# Mutating a minibinder against a universal stress protein

The target was a universal stress protein from Bacillota.

Target sequence: MKKVLLPIDGTRRSLQTVDWLKDNYKPDEVEITMFMVTDSVGEMELKAKYTSAQEYMMSVMKHSSDDELVDLGYKVDYETAYGNPGEEIVKYAKKEKFDAIIMTKSTKDGWFSTIGSVTTYCVKYADTVVMIIPEKHS

Starting binder, 64 residues: EKKKKIPGIPVSFDYDEENPPFPNKVIITFEDDISEEQLKRGVELAKLLLNGDFEEVEKKFLKK

The predicted pose of the binder on its target:
Amino acid sequence: MKKVLLPIDGTRRSLQTVDWLKDNYKPDEVEITMFMVTDSVGEMELKAKYTSAQEYMMSVMKHSSDDELVDLGYKVDYETAYGNPGEEIVKYAKKEKFDAIIMTKSTKDGWFSTIGSVTTYCVKYADTVVMIIPEKHS
Amino acid sequence: EKKKKIPGIPVSFDYDEENPPFPNKVIITFEDDISEEQLKRGVELAKLLLNGDFEEVEKKFLKK
């Protein structure tokens, strides 16, 4: 059983890690934590129907694909943080002793050969395995 | 830039050259737009790397 951290930023591209896990790992092989970080308090004000940025981020992660994962038997946890995404991901993975961080090259559409700044940071500074999954381009 | 790539396997991996021969860090990078057969082999390699079974990686994927 491996603990895997899935950084999620609300984009569809970042959620490909969920689909990849469903296709390639059985529920008894991995424990999944979806992890969303924001560095902006202003986004909370734009999303006034939630009482906090944490509540908003939890909603985003749960609505994205978690019902299917749970129905298939995966253990899924949801966590949030405030701060710089790369720093918070690496810190959380070390603190909670994750086996791997699984992510895409980038979250920007149309930049399939470019590694994003969050991914670059994790590759450089994480103490865990960092897995960059294959992506489908649209 | 310390990526290692195995011919015919759609996965590359890297280790911190500051800590040979067994890395403190493993980076597994899948290629995009790969076939199902290539993906299956790549997933096998990635699972061994995640488990830290570097002897099996060497045996199955590096000694051809």
């Amino acid at each position: 059983m491996k603990k895997v951290l899935l950084p999620i930023d609300g984009t569809r591209r970042s959620l490909q890690t969920v689909d990849w896990l469903k296709d390639n790992y059985k529920p008894d092989e991995v424990e999944i934590t979806m992890f969303m970080v924001t560095d902006s308090v202003g986004e909370m004000e734009l999303k006034a129907k939630y009482t906090s940025a944490q509540e908003y981020m939890m909603s985003v992660m749960k609505h994205s694909s978690d019902d299917e994962l749970v129905d298939l038997g995966y253990k899924v946890d949801y966590e949030t943080a405030y701060g710089n995404p790369g720093e918070e991901i690496v810190k959380y993975a070390k603190k909670e002793k994750f086996d791997a961080i699984i992510m895409t090259k980038s979250t920007k559409d149309g930049w399939f050969s470019t590694i994003g700044s969050v991914t670059t940071y994790c590759v450089k500074y994480a103490d865990t395995v960092v897995m960059i999954i294959p992506e489908k381009h649209s | 830039e310390k990526k290692k790539k195995i011919p015919g396997i759609p996965v590359s991996f890297d280790y911190d050259e500051e800590n040979p021969p067994f890395p403190n860090k493993v980076i597994i990078t899948f290629e995009d737009d790969i076939s199902e057969e290539q993906l299956k082999r790549g997933v096998e390699l990635a699972k061994l790397l995640l488990n830290g079974d570097f002897e099996e990686v060497e045996k199955k994927f590096l000694k051809k």

All structures and binding effects described here were predicted by computer, not measured in a laboratory.

## I27L/D32V/V57L

We began with three mutations together. The binder's I27 rested against target V123, while V57 had no steady partner. Binder D32 formed a salt bridge with target K105 and hydrogen bonds to H137 and the backbone of E135.

Predicted binding was greatly reduced, and the mutant could not be placed reliably on the target. Valine can make none of aspartate's polar side-chain interactions, which made D32V a suspect, but the blame could not be divided.

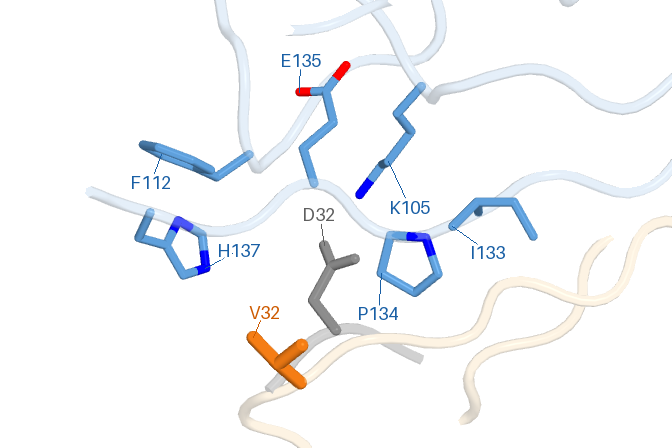
D32V near target K105, E135 and H137; in the close-ups the old side chain is gray, the new one orange and target residues blue. In every panel, a dashed line is a polar contact in that particular model; the text follows the consensus of the predictions, so the two can differ.

## L50K

Binder L50, in the first helix, lay against target K2, D99 and V129. With lysine there, predicted affinity decreased sharply, and no dependable complex emerged. A positive charge was probably unwelcome beside greasy V129 and positive K2, even with D99 nearby.

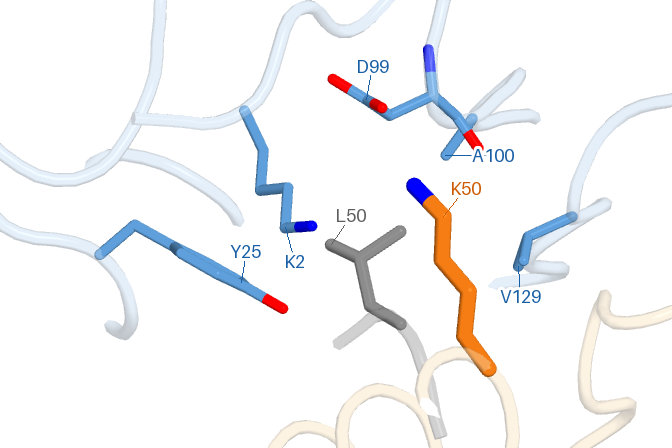
L50K, overlaid on the earlier design's pose, with target K2, D99 and V129.

## D32M

This mutant changed only binder D32, the loop residue that engaged target K105, E135 and H137. Predicted binding was reduced, and the binder's placement became uncertain. Methionine, like valine, is uncharged and largely nonpolar, so this site likely preferred a carboxylate able to pair with lysine and accept hydrogen bonds.

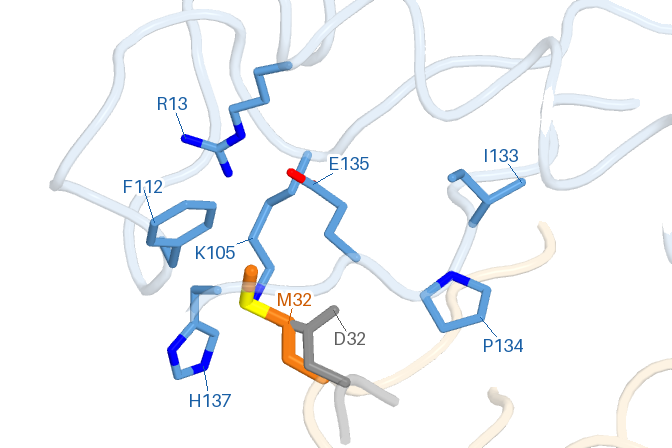
D32M with target K105, E135 and H137.

## A46S

In the binder's first helix, A46 only grazed target M131. Serine improved predicted binding, and this mutant became the incumbent.

The new hydroxyl hydrogen-bonded to target Y25, and the residue now sat against M131. Serine probably suited the spot because it added a polar partner for the tyrosine with very little bulk.

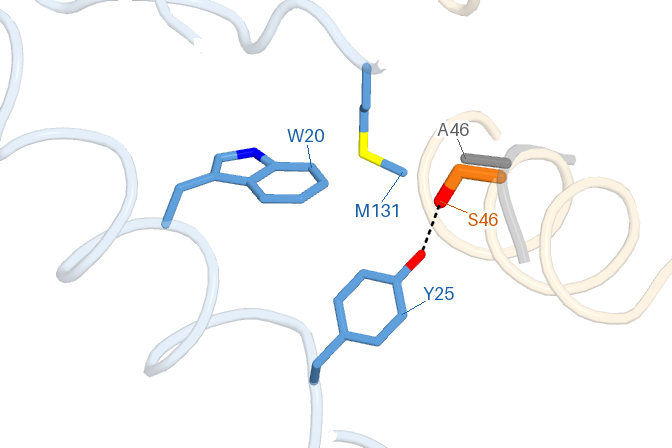
A46S with target W20, Y25 and M131.

## K25R/I27V/F30I

Binder K25 hydrogen-bonded to the backbone of target V123 and K124, and binder I27 touched V123. Further along the binder's third strand, F30 nestled against target W20, I133 and P134 while pairing backbones with I132.

The triple mutant showed a large decrease in predicted affinity and had no trustworthy pose. Isoleucine may have filled the phenyl ring's space poorly, though either of the other mutations could have contributed.

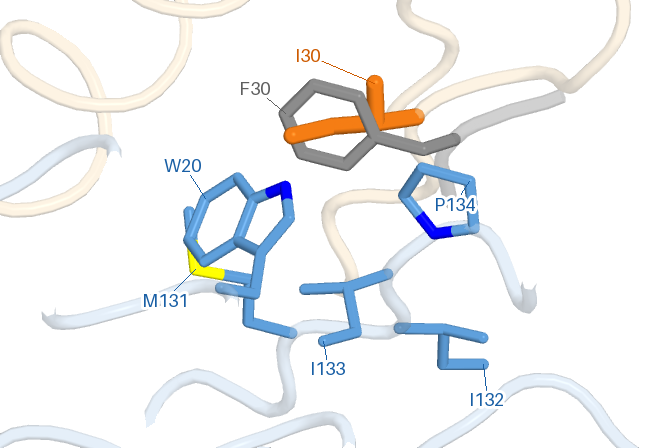
F30I with target W20, M131, I133 and P134.

## T29K

Binder T29, on the same strand, brushed target I132. Predicted binding was essentially unchanged with lysine, so the incumbent stayed. The longer side chain did lie against I132, but any benefit may have been offset by bringing a positive charge near target K105.

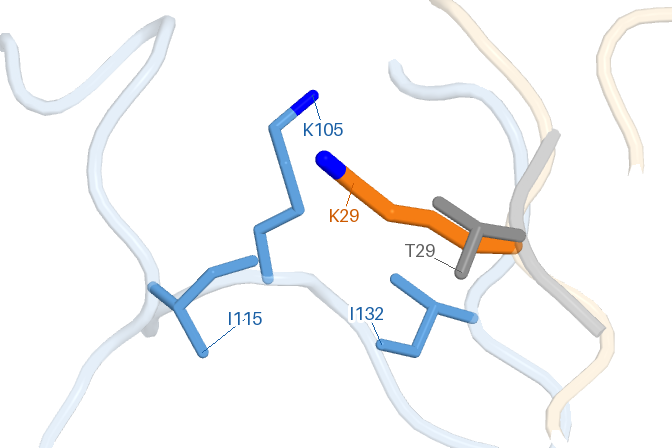
T29K with target K105, I115 and I132.

## K47Q

From the binder's first helix, K47 formed a salt bridge with target E29, hydrogen-bonded to the backbone of target N24 and leaned on Y25.

Glutamine reduced predicted binding severely, leaving no credible bound arrangement. It can still donate hydrogen bonds, but it is shorter and neutral, suggesting that lysine's charge and reach both mattered here.

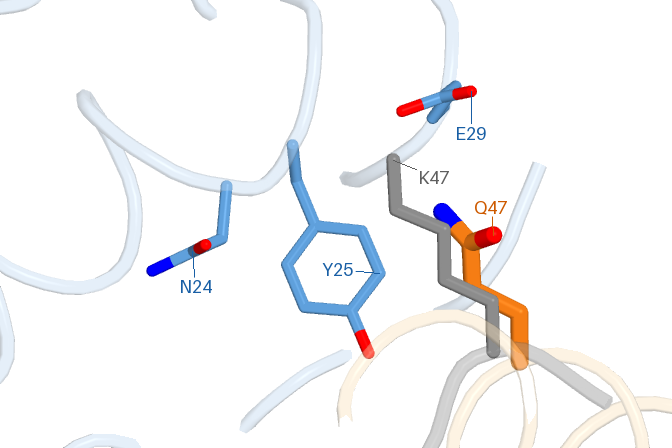
K47Q with target N24, Y25 and E29.

## K25T/D33A/N51L

Of these binder residues, K25 bonded to the backbone of target V123 and K124, D33 had no steady contact, and N51 skimmed target K2. Predicted affinity decreased.

The threonine only grazed target A126, D127 and T128, apparently too short to replace lysine's hydrogen bonds. A33 still had no partner, and L51 still skimmed K2. Binder D32 also lost its hydrogen bonds to target E135 and H137. Either set of losses could explain the result, and no mutation was isolated.

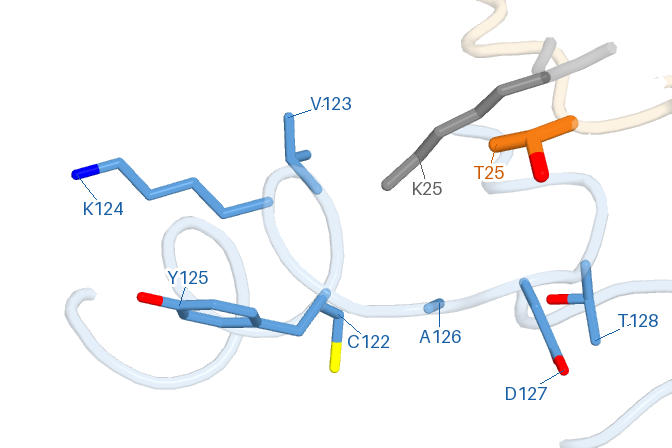
K25T with target V123, K124, A126, D127 and T128.

## V43I

Binder V43 sat against target W20 and N24. Isoleucine left predicted binding about the same and was not kept. It additionally reached target Y25, and binder I34 settled against target P134. There seemed to be room for another carbon, but little reward for it.

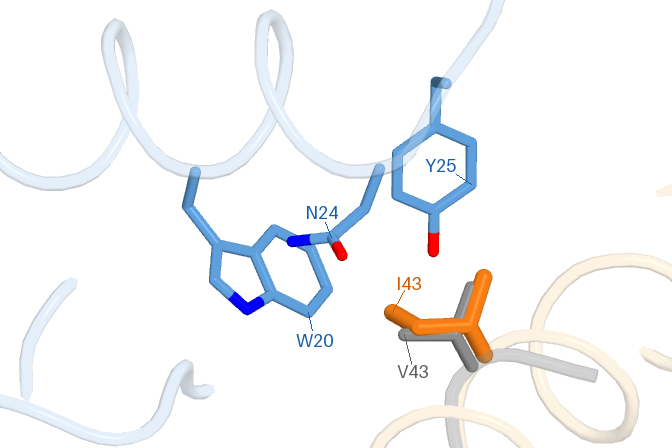
V43I with target W20, N24 and Y25.

## E17P

Binder E17 lay in a loop without steady target contact. Predicted affinity was effectively unchanged by proline, and the incumbent stood. The new residue made no contact either, and the loop apparently tolerated its rigidity.

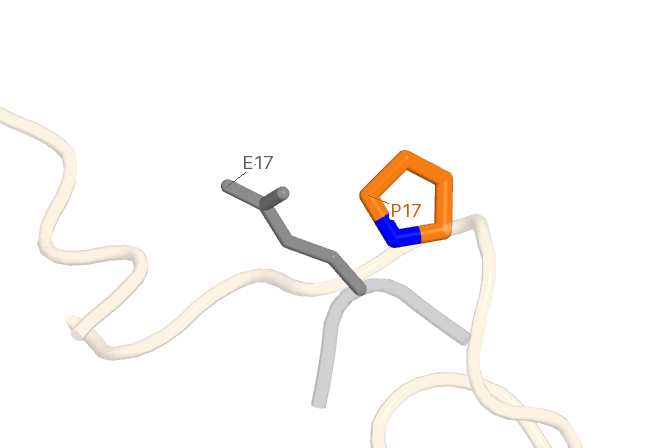
E17P, with no target residue close enough to be drawn.

## I28V

Binder I28 paired its backbone with target V130 and I132, and its side chain met V129 and M131. With valine, predicted binding was about unchanged, and we kept the incumbent.

The backbone bonds and the M131 contact survived. The V129 contact disappeared, and binder L50 shifted from V129 to M131. Both isoleucine and valine are branched residues that favor strands, which probably explained the tolerance.

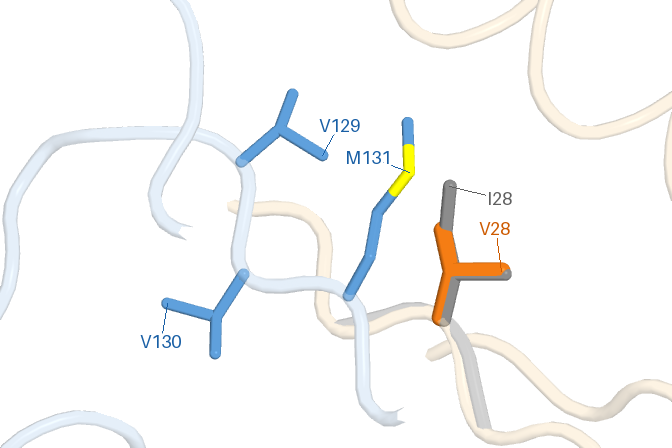
I28V with target V129, V130 and M131.

## I6V

Binder I6 was another loop residue with no steady partner on the target. Predicted affinity increased with valine, giving us a new incumbent carrying I6V/A46S.

V6 made no steady contact either, though binder I34 now met target P134. That contact had also appeared with V43I without benefit, so the contacts did not really explain the gain.

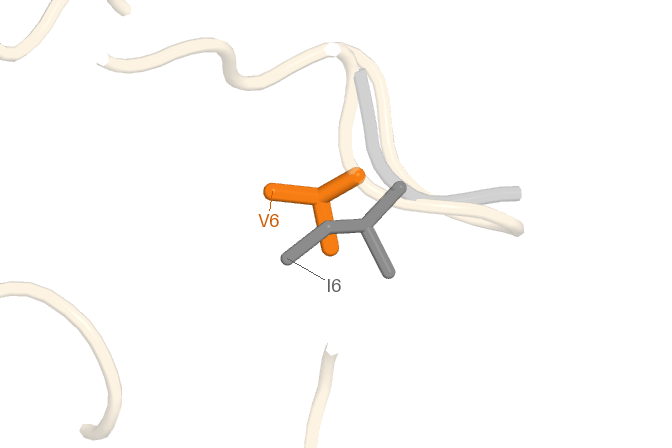
I6V, with no target residue near enough to be shown.

## L39Q

In the binder's first helix, L39 lightly touched target W20, N24 and P134. Glutamine reduced predicted binding, although it formed a hydrogen bond to W20. Drawing an amide out of water beside tryptophan and proline may have cost more than that bond returned.

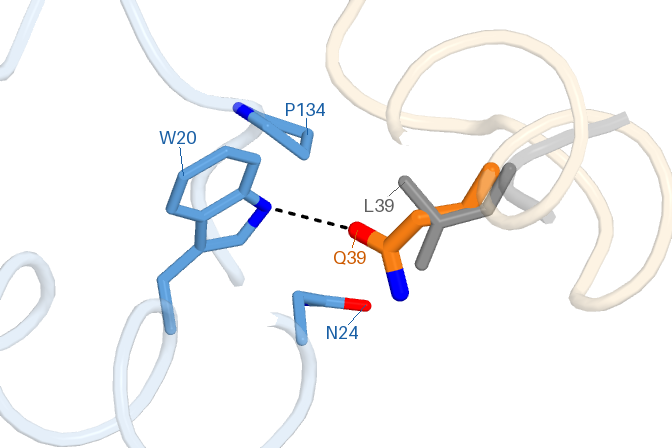
L39Q with target W20, N24 and P134.

## S46M

Binder S46 hydrogen-bonded to target Y25 and rested on M131. On its replacement by methionine, predicted affinity decreased steeply, and the complex could not be modelled with confidence. Methionine lacks the hydroxyl and is much longer than serine or the original alanine, so it probably crowded a tight space.

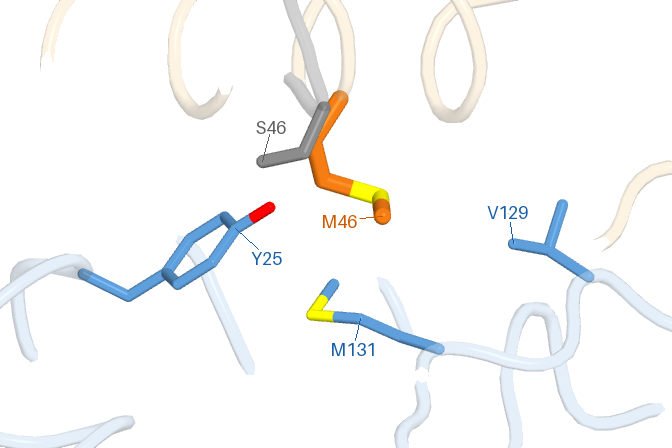
S46M with target Y25, V129 and M131.

## N24G

The binder's own N24, in a loop, made glancing contact with target D127, T128 and V129. Glycine produced no appreciable change in predicted binding and was not adopted. The same light contacts remained, suggesting that the asparagine side chain had contributed little.

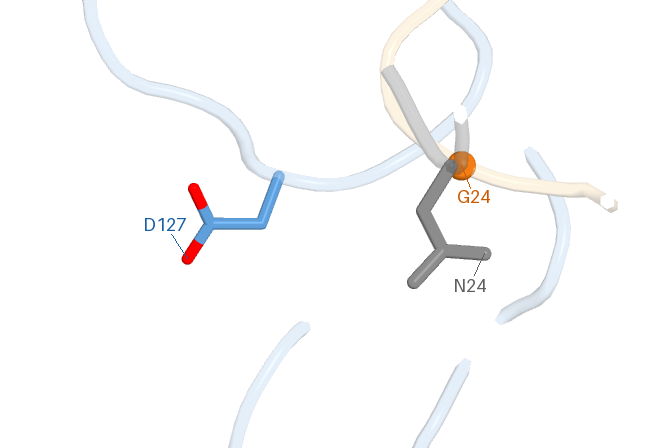
Binder N24G with target D127.

## L50Y

In the incumbent, binder L50 touched target D99 and V129, and its backbone hydrogen-bonded to target K2. Predicted binding was reduced by tyrosine.

The ring lay against target Y25, V129 and M131, and the K2 bond remained, but the D99 contact was gone. Taken with the heavier penalty for lysine, this suggested a site that preferred a nonpolar side chain of moderate size.

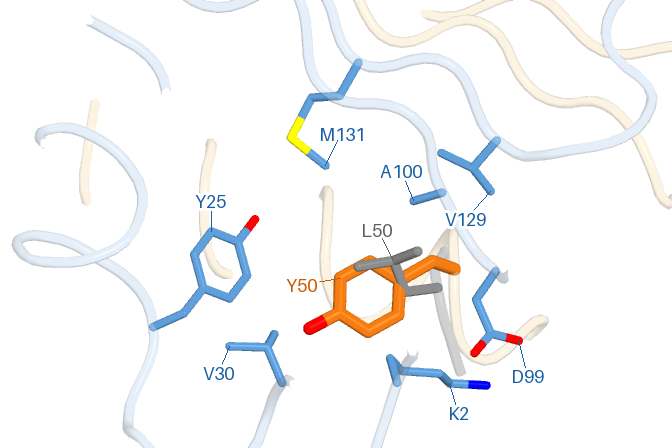
L50Y with target K2, Y25, D99, V129 and M131.

## I27T/E31Q/S46A

Binder I27 lay against target V123 and V130, binder E31 grazed P134, and binder S46 engaged target Y25 and M131. Together, the mutations caused a large decrease in predicted affinity, with no reliable docked structure.

Restoring alanine removed the hydroxyl that had helped earlier. The starting design had bound in the model with alanine, however, so placing polar threonine against the valines may have added to the damage. E31Q could not be judged separately.

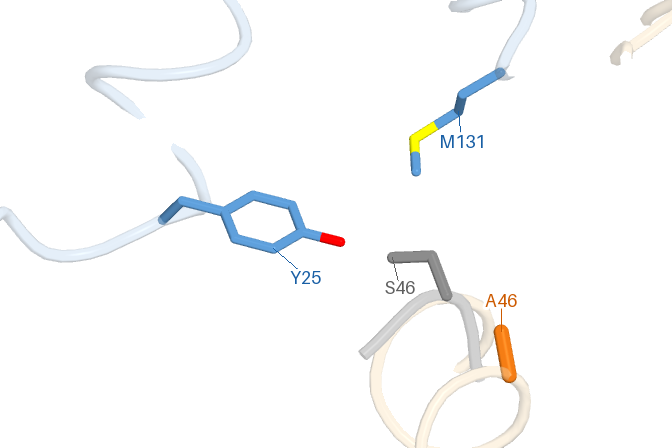
S46A, overlaid on the earlier design's pose, with target Y25 and M131.

## K4Y/S12T/T29Y

Binder K4 and S12, on the first and second strands, had no steady target contacts, and binder T29 brushed target I132. Predicted binding was improved, and the mutant took over as incumbent.

Y4 and T12 remained without partners, while Y29 lay against target K105 and I132. Binder F30 gained a backbone hydrogen bond to K105, and binder D32 now also packed against that lysine. An uncharged ring could plausibly cover both isoleucine and lysine's hydrocarbon stem, as T29K had not. Still, tyrosine was never tested alone, so the credit belonged to the group.

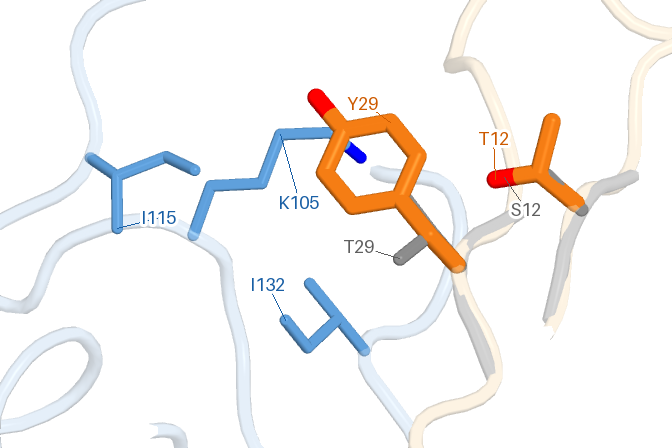
T29Y and S12T, with target K105, I115 and I132.

## L39Q

In the new incumbent, binder L39 still lightly touched target W20, N24 and P134. With glutamine in this background, predicted affinity decreased.

The hydrogen bond to W20 returned. Binder D33 gained hydrogen bonds to the backbone of target E135 and H137, and binder F30 gained packing on I132, while binder V26 lost its packing on V129. The repeated result supported the inference that leucine's nonpolar character was worth more here than added hydrogen bonds.

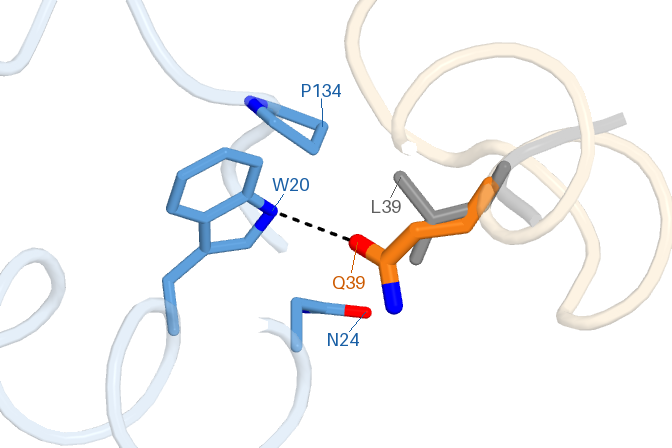
L39Q in the updated binder, with target W20, N24 and P134.

## What this target wants from a binder

The best design carried K4Y/I6V/S12T/T29Y/A46S. Its predicted binding was greatly improved over the start, and its interface was modelled with confidence.

Final sequence: EKKYKVPGIPVTFDYDEENPPFPNKVIIYFEDDISEEQLKRGVELSKLLLNGDFEEVEKKFLKK

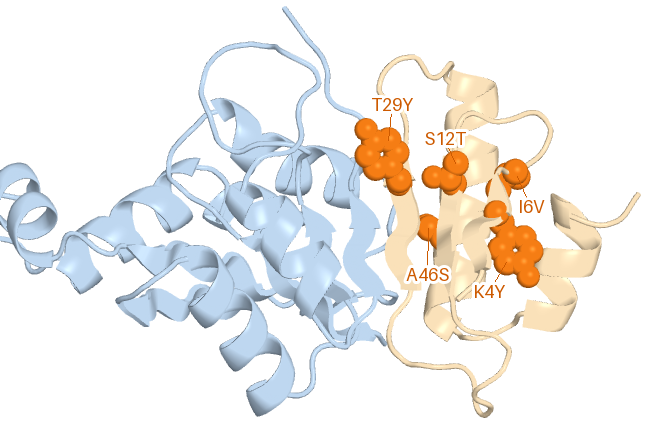
The final complex, with the target pale blue, the binder pale orange and side chains that differ from the start as orange spheres.

The predictions favored a binder strand paired with the target's, with binder V26, I28 and F30 bonding to the backbone of target V130 and I132. Its side chains were mainly nonpolar: isoleucine at 27 against target V123 and V130, isoleucine or valine at 28 against M131, and phenylalanine at 30 against W20 and P134. Tyrosine at 29 covered target K105 and I132. Flanking the strand, binder K25 reached the backbone around target V123, and binder D32 paired with K105. The evidence for keeping K25, I27 and F30, and for adding Y29, came from their contacts and from combined mutations.

On the binder's first helix, single mutations gave firmer guidance. The predictions favored leucine at 39, valine or isoleucine at 43, a small hydroxyl at 46 for target Y25, lysine at 47 for target E29, and leucine at 50 against target V129. Valine at binder position 6 helped for reasons the contacts did not reveal.

The predictions argued against a nonpolar residue at binder position 32, an amide at 39, bulk at 46, loss of charge at 47, and lysine or tyrosine at 50. Extra contacts alone did not ensure higher predicted affinity; side chains also had to suit the size and polarity of their surroundings.